Scientist: The target is a DUF2249 domain-containing protein from Chloroflexota, possibly just one domain of it. Its site is mostly helical, with some adjoining loops, and the binder is a nanobody, numbered sequentially along the chain.

The target sequence: MQSVQEIDLRGVPMPGHLKRAISALNEVAEGSEIILTTDQDVVMKYVPSAAAQLRIRVHMSMPAENLWELTLKPTNKEY

The starting nanobody: QVQLVESGGGLVQAGGSLRLSCAASESIAYSIVGGWFRQAPGPEREFVATIDNGNRNAYYRNSVKGRFTISRDNAKNTVYLQMNNMKPEDTAVYYCAAFRLRLGGPLYLTIYWGQGTQVTVSS

Predicted structure:
């Protein structure tokens, strides 16, 4: 059963880059689990506040300079 | 509804400079990104530069780094693009954009576009 989607935004130009990042957060709020890769730190600037409002757990790592990997999971999921 | 109006376009010799302005009809203090895009004949509209709303975090396409500078003045509801050392390949219609993040249930991004201003760089 597939439950984790990987989305790589490297090379995606604006405005689509930011649009896709935002739609990913909405999908996580609806129950999806997503690993999101971005090379634009404007995504990192706004993700924490947006995730807090949508009750999304965020784990972030920086595997390279100017590269962020976000693991996004809902927090209101029932078990 | 936000309306954006570009100004400052025109004809310039290679090596010259132009400054573009983008005035907004309403406050854009809530916009998270201000930006400039351009479209030459044929290809789709391409990213030129963006700047966030609070800090001097600006992002540029590689071909304009060091030559172009984006800035914004939230008190004047205006985004600027200073273009120096211009080259014929910079010839395009330049569009400004303002990005606003909305939290009305799901998140969504509202993007306001200007009508465009022609920039022509002669060799």
């Amino acid at each position: 059963m597939q439950s984790v989607q990987e989305i790589d935004l490297r090379g995606v130009p604006m405005p689509g880059h930011l649009k896709r990042a935002i739609s990913a957060l909405n999908e996580v709020a609806e129950g999806s689990e997503i690993i999101l890769t971005t090379d634009q730190d404007v995504v990192m600037k706004y993700v924490p506040s947006a995730a807090a409002q949508l009750r999304i757990r965020v784990h972030m790592s920086m595997p390279a300079e100017n590269l962020w990997e976000l693991t996004l999971k809902p927090t209101n999921k029932e078990y | 509804q936000v309306q954006l109006v570009e100004s400052g376009g025109g004809l310039v010799q290679a090596g010259g400079s132009l400054r573009l302005s983008c005035a907004a009809s309403e406050s854009i203090a809530y916009s998270i990104v201000g930006g400039w895009f351009r479209q030459a004949p044929g290809p789709e509209r391409e990213f030129v530069a963006t700047i966030d709303n609070g800090n001097r975090n600006a992002y540029y396409r590689n071909s304009v780094k060091g030559r172009f500078t984006i800035s914004r003045d939230n008190a004047k509801n205006t985004v600027y693009l200073q273009m120096n050392n211009m080259k014929p390949e910079d010839t395009a219609v330049y569009y400004c954009a303002a990005f606003r993040l909305r939290l009305g249930g799901p998140l969504y991004l509202t993007i306001y576009w200007g009508q465009g201003t022609q920039v022509t760089v002669s060799s």

Colleague: Every structure, and every verdict on binding, is computed rather than measured. Each step is compared with the working design, the best so far.

Scientist: Would the nanobody be a stronger or weaker candidate with tryptophan in place of Phe99 and glutamine in place of Leu101?

Colleague: Far weaker, by prediction. In CDR3, Phe99 rests against the target's Met14, Pro15 and Leu18, and Leu101 against its Ile22. The variant has no reliable placement. Extra bulk or polarity may disturb this hydrophobic patch.

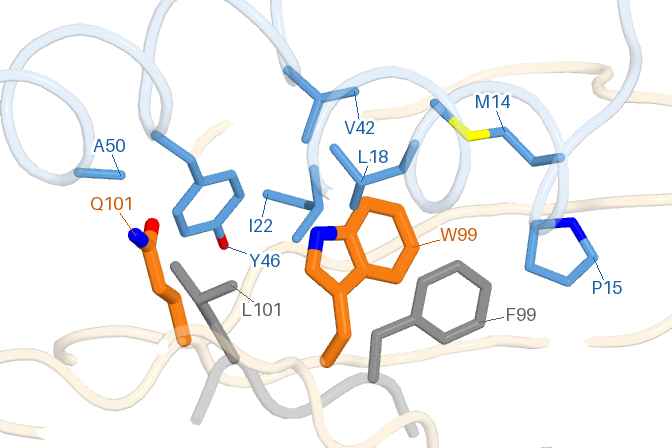
Tryptophan in place of Phe99 and glutamine in place of Leu101 near target Met14, Leu18 and Ile22, with old side chains gray, new ones orange and target residues blue. Here and below, any dashes link polar atoms that lie close in one sampled model; only those that persist from model to model count as bonds in the text.

Scientist: Is the interaction likely to be reinforced by isoleucine in place of Val33 and glutamine in place of Phe99?

Colleague: No, likely undermined. Val33, in CDR1, only grazes the target's Leu18 and Val42. Losing Phe99's hydrophobic ring seems the likelier cause, but the variant's position is too uncertain to tell.

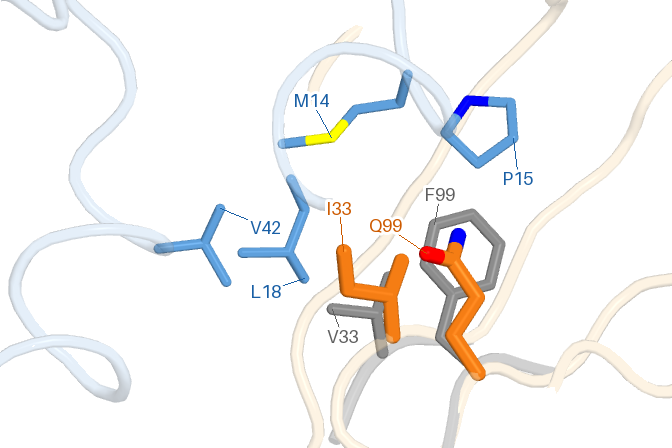
Isoleucine in place of Val33 and glutamine in place of Phe99, near target Met14, Pro15, Leu18 and Val42.

Scientist: Any binding penalty from leucine in place of Ile32 and tryptophan in place of Phe99?

Colleague: Yes, a predicted penalty, again without a trustworthy structure. Ile32, in CDR1, lies against the target's Leu18 and Tyr46. Both substitutions stay hydrophobic, so shape may matter, though neither is isolated.

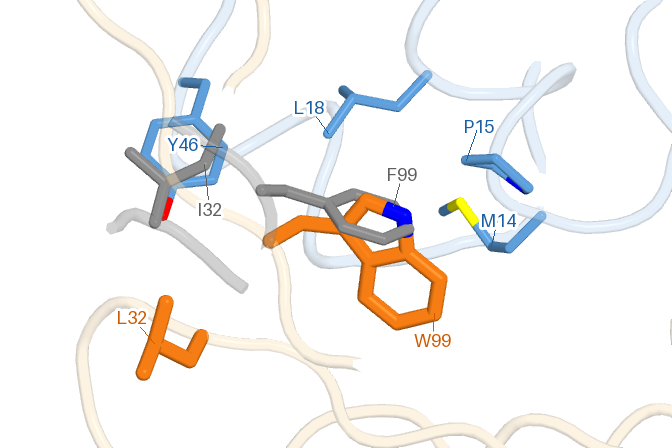
Leucine in place of Ile32 and tryptophan in place of Phe99, near target Met14, Pro15, Leu18 and Tyr46.

Scientist: Stronger or weaker with valine in place of Pro106?

Colleague: Stronger, the prediction suggests, and this becomes the working design. Both versions of this CDR3 residue merely brush the target's Asn26. The gains are in CDR2, where Asn57 now touches and hydrogen-bonds to the target's Asp41, and Tyr59 bonds to Asp41's backbone. Removing proline's constraint may let the binder settle differently.

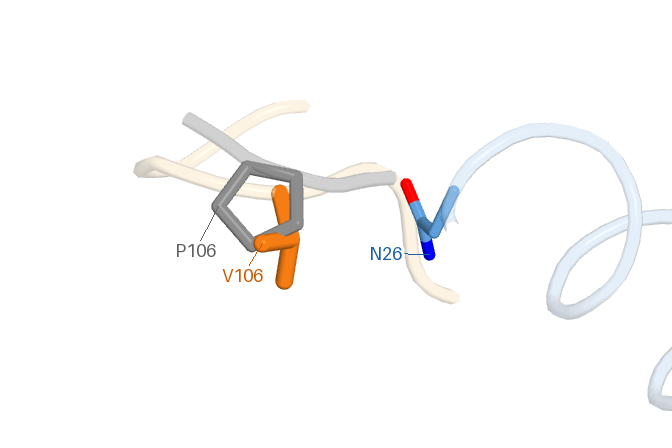
Valine in place of Pro106, beside target Asn26.

Scientist: Are lysine in place of Ile32 and aspartate in place of Ile111 likely to reinforce the interaction?

Colleague: No, they likely undermine it. Asp111, in CDR3, keeps the contact with the target's Pro15 and forms a salt bridge with its Lys19, but Lys32 loses hold of Leu18 and Tyr46. The binder shifts, with framework Phe37 leaving the target's Pro15 and Phe47 trading Pro13 and Met14 for Val42. The salt bridge apparently cannot compensate.

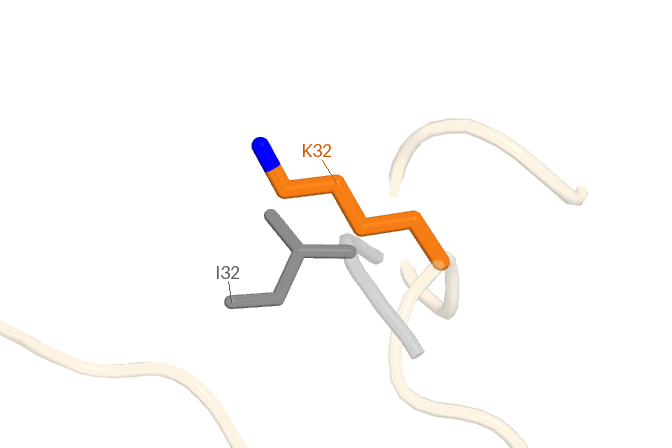
Lysine in place of Ile32, with the old binder laid onto the new pose and no target residue close enough to draw.

Scientist: Any penalty from serine in place of Asn53 and proline in place of Ile111?

Colleague: Yes, a large one is predicted, and no dependable arrangement emerges. Asn53, in CDR2, hydrogen-bonds to the target's Tyr46, while Ile111 covers its Pro15. Serine may be too short, or proline may distort CDR3.

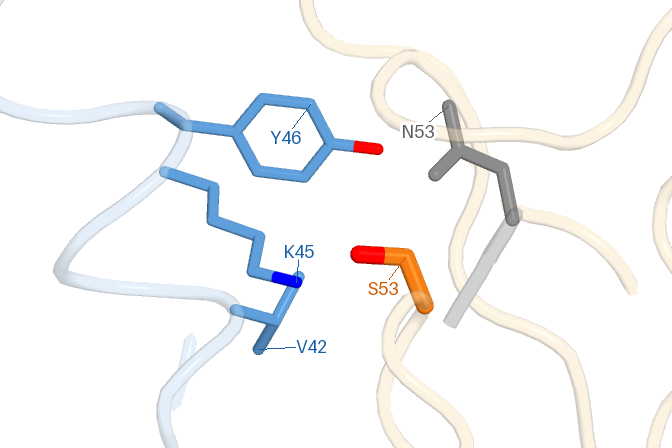
Serine in place of Asn53, near target Val42, Lys45 and Tyr46.

Scientist: A stronger or weaker candidate with only serine in place of Ile32?

Colleague: Weaker, it is predicted. Ser32 makes a backbone hydrogen bond to the target's Tyr46, but gives up isoleucine's packing against that ring and Leu18. Hydrophobic bulk seems worth more here than that bond.

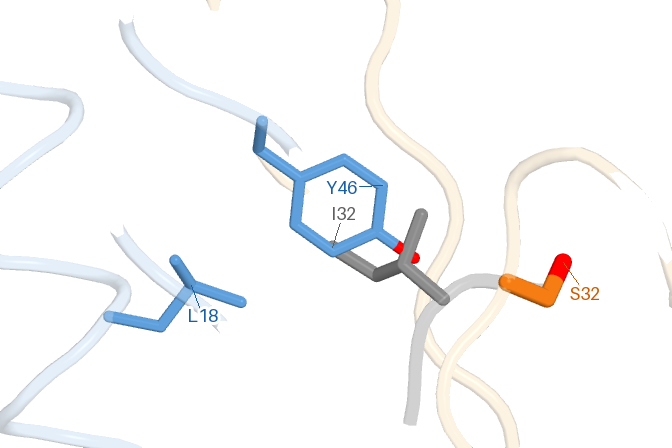
Serine in place of Ile32, near target Leu18 and Tyr46.

Scientist: Is binding likely to be reinforced by lysine in place of Asn57 and arginine in place of Leu103?

Colleague: No, likely left as is. Lys57 still touches the target's Asp41 but loses the hydrogen bond, and no salt bridge appears. Arg103, in CDR3, skims the target's Gln53 and Leu54, as leucine does. Small gains and losses elsewhere may cancel. The working design stays.

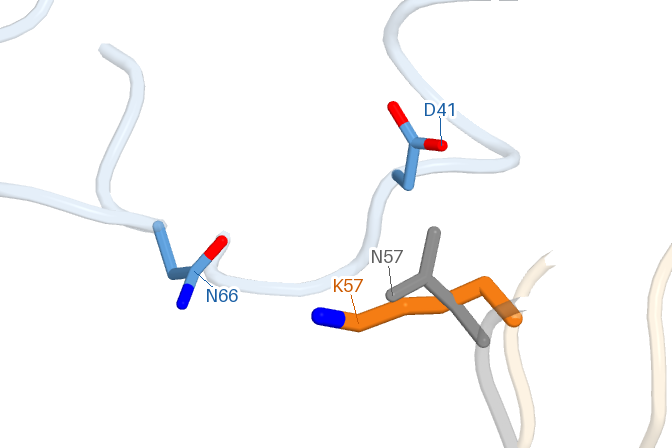
Lysine in place of Asn57, near target Asp41 and Asn66.

Scientist: Any cost from valine in place of Thr50 and methionine in place of Leu109?

Colleague: Yes, a predicted cost. Val50, in CDR2, keeps the contact with the target's Met14. Met109, in CDR3, keeps the target's Leu18 and Ile22 and adds Lys19. Elsewhere, Ile32 leaves Leu18 and Phe99 trades Met14 for Leu18, but the contacts offer no clear explanation.

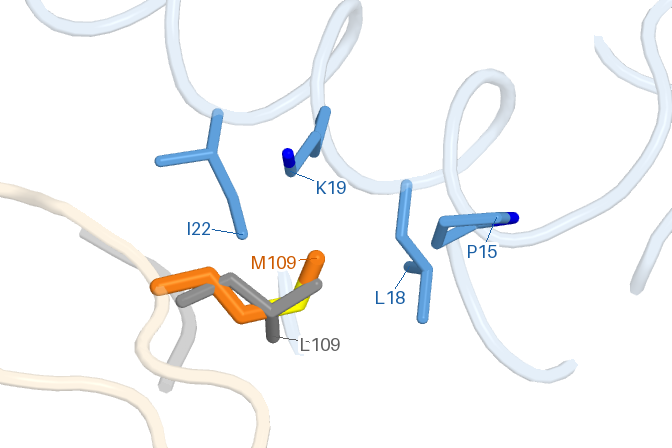
Methionine in place of Leu109, near target Pro15, Leu18, Lys19 and Ile22.

Scientist: Stronger or weaker with valine in place of Ser31 and tyrosine in place of Asn57?

Colleague: Stronger, as modelled, and both are carried forward. CDR1 position 31 makes no lasting contact either way. Tyr57 gives up the hydrogen bond to the target's Asp41 but lies against both Asp41 and Lys45, and the binder's Ile32 and Asn53 gain backbone hydrogen bonds to Tyr46. A broad ring may suit this surface, though valine could help indirectly.

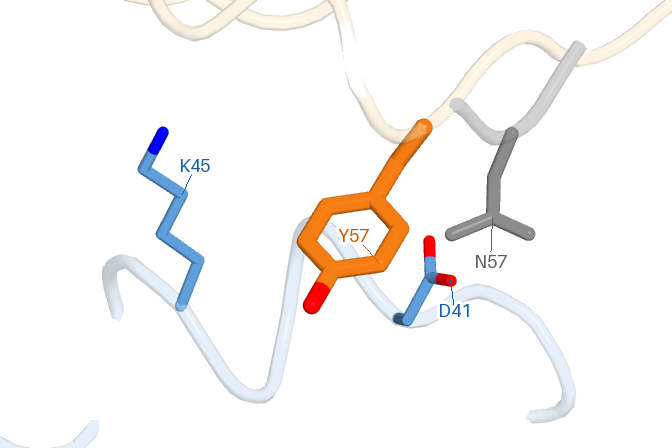
Tyrosine in place of Asn57, beside target Asp41 and Lys45.

Scientist: Is the interaction likely to be reinforced by tryptophan in place of Phe99 and histidine in place of Leu107?

Colleague: No, likely badly undermined, with no credible placement. Leu107, in CDR3, nestles among the target's Ile22, Leu25 and Leu54, with a backbone hydrogen bond to Asn26. Polar histidine may fit poorly there, but Trp99 is also suspect, given the earlier variants carrying it.

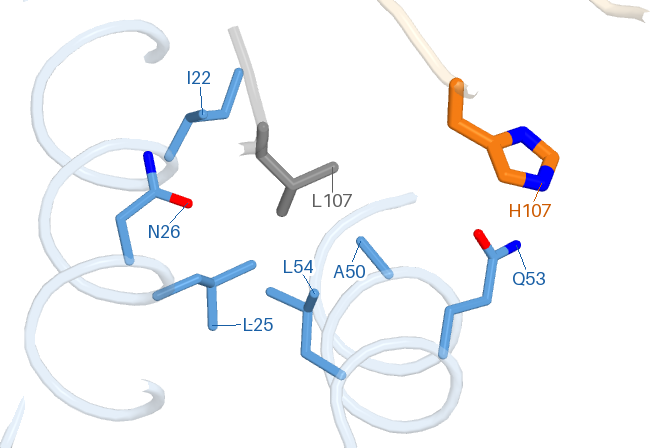
Histidine in place of Leu107, laid onto the earlier design's pose, near target Ile22, Leu25, Asn26 and Leu54.

Scientist: Any penalty from proline in place of Ile32 and serine in place of Tyr57?

Colleague: Yes, a heavy one is expected. Pro32 retains the packing and backbone bond with the target's Tyr46. Ser57 hydrogen-bonds to the target's Asp41 but loses the ring's packing against Asp41 and Lys45, and Asn53 loses its backbone bond to Tyr46. The missing ring may be responsible, though proline could also strain CDR1.

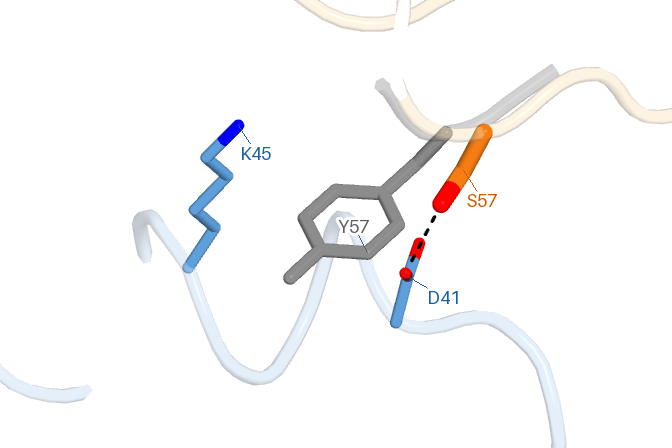
Serine in place of Tyr57, near target Asp41 and Lys45.

Scientist: A stronger or weaker candidate with histidine in place of Tyr57 and asparagine in place of Ile111?

Colleague: Much weaker, by prediction, and its position is unresolved. The smaller ring may cover the target's Asp41 and Lys45 less well, and asparagine removes hydrophobic cover from its Pro15. Either could matter.

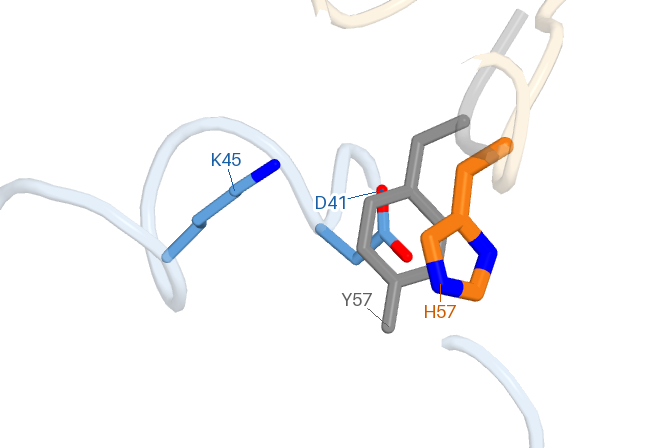
Histidine in place of Tyr57, near target Asp41 and Lys45.

Scientist: Is leucine in place of Asn53 likely to reinforce binding?

Colleague: No, it likely undermines it. Asn53 hydrogen-bonds to the target's Lys45 and Tyr46, whereas leucine finds no stable contact. The binder's Ile32 also loses its bond to Tyr46, and Tyr57 slips off Lys45. Though similar in size, leucine lacks the amide that seems to organize this region.

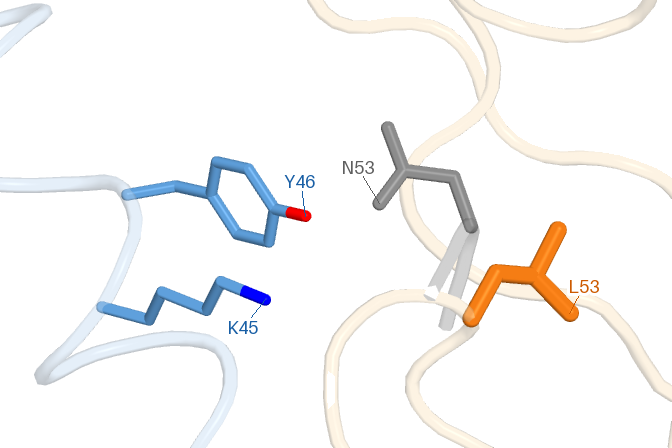
Leucine in place of Asn53, near target Lys45 and Tyr46.

Scientist: Any penalty from leucine in place of Tyr57 and arginine in place of Leu107?

Colleague: Yes, a computed penalty. Leu57 still touches the target's Asp41 and Lys45. Arg107 keeps the backbone bond to the target's Asn26 and the contact with Leu54, but loses Ile22 and Leu25, and Leu109 also leaves Ile22. A charge probably sits badly in this hydrophobic patch, although Leu57 may contribute.

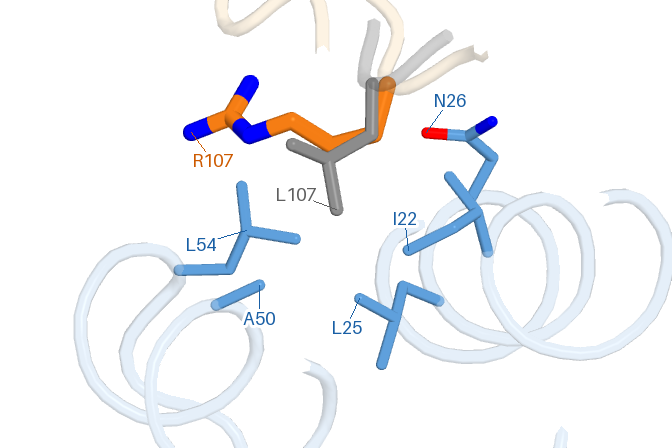
Arginine in place of Leu107, near target Ile22, Leu25, Asn26 and Leu54.

Scientist: Stronger or weaker with phenylalanine in place of Tyr59 and arginine in place of Leu109?

Colleague: Far weaker, the modelling suggests, with no convincing bound structure. Tyr59 leans on the target's Gln40, and Leu109 on its Leu18, Lys19 and Ile22. Phenylalanine only removes a hydroxyl, while arginine brings positive charge near Lys19 and hydrophobic neighbors, making it the likelier cause.

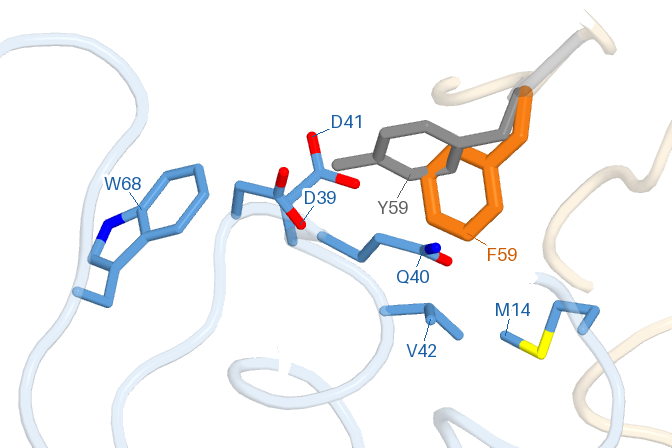
Phenylalanine in place of Tyr59, laid onto the earlier design's pose, near target Asp39, Gln40 and Asp41.

Scientist: Is the interaction likely to be reinforced by lysine in place of Tyr59 and arginine in place of Val106?

Colleague: Yes, likely reinforced, and both join the working design. Arg106 keeps the contact with the target's Asn26 and adds a salt bridge to Glu30. Lys59 only grazes the target's Asp39 and Gln40. The binder's Phe99, Leu103 and Leu107 also gain contact with Met14, Gln53 and Ala50, respectively. The salt bridge is a plausible cause, but it isn't isolated.

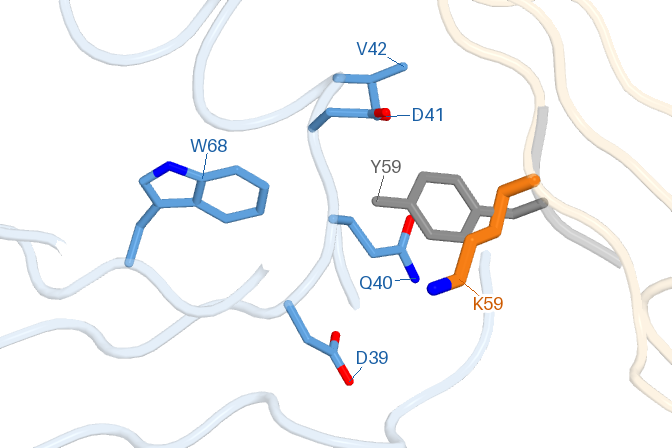
Lysine in place of Tyr59, near target Asp39, Gln40 and Asp41.

Scientist: Any penalty from proline in place of Leu101 and isoleucine in place of Leu107?

Colleague: Yes, a large predicted penalty. Pro101 keeps the target's Ile22 and adds Tyr46, while Ile107 loses only Ala50. Farther off, Ile32 loses its backbone bond to Tyr46, and the binder's Asp52 and Arg56 approach like charges on the target's Asp41 and Lys45. Reshaping CDR3 may unsettle the wider interface.

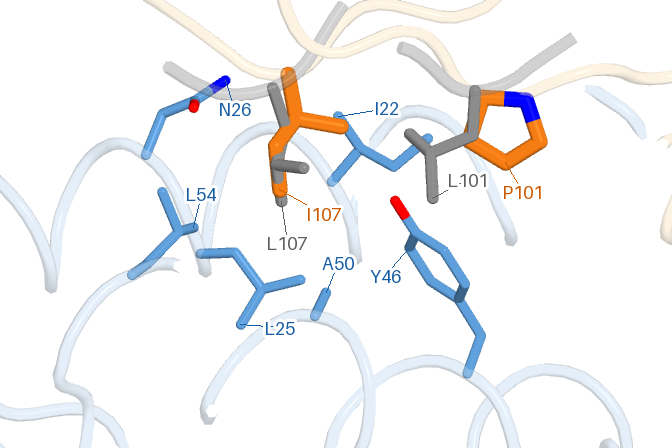
Proline in place of Leu101 and isoleucine in place of Leu107, near target Ile22, Leu25, Tyr46, Ala50 and Leu54.

Scientist: Which design comes out best overall?

Colleague: The one with valine in place of Ser31, tyrosine in place of Asn57, lysine in place of Tyr59 and arginine in place of Pro106. It is predicted to bind far better than the start, with a confidently modelled interface.

Its sequence: QVQLVESGGGLVQAGGSLRLSCAASESIAYVIVGGWFRQAPGPEREFVATIDNGNRYAKYRNSVKGRFTISRDNAKNTVYLQMNNMKPEDTAVYYCAAFRLRLGGRLYLTIYWGQGTQVTVSS

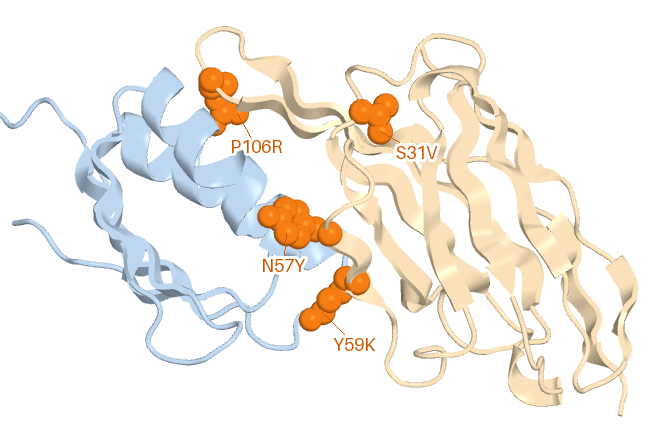
The whole final complex, with the target pale blue, the binder pale orange and side chains that differ from the start as orange spheres.

Scientist: So what does this target want from a binder?

Colleague: The predictions favor a preserved hydrophobic core. The binder's Phe37, Phe47, Phe99 and Ile111 gather around the target's Met14 and Pro15, while Leu101, Leu107 and Leu109 cover the helical face running from its Leu18 to Leu25. Against the target's Lys45 and Tyr46, they favor hydrophobic bulk at binder position 32, a hydrogen-bonding asparagine at 53 and tyrosine at 57, with the binder's Asp52 forming a salt bridge to Lys45. Positive charge appears welcome at the rim, at binder positions 59 and 106, the latter pairing with the target's Glu30.

The predictions disfavor serine at binder position 32 and leucine at 53. Less certainly, because those substitutions come in pairs, they advise against replacing Phe99, introducing prolines into the contacting loops, or putting polar or charged side chains at binder positions 101, 107, 109 and 111.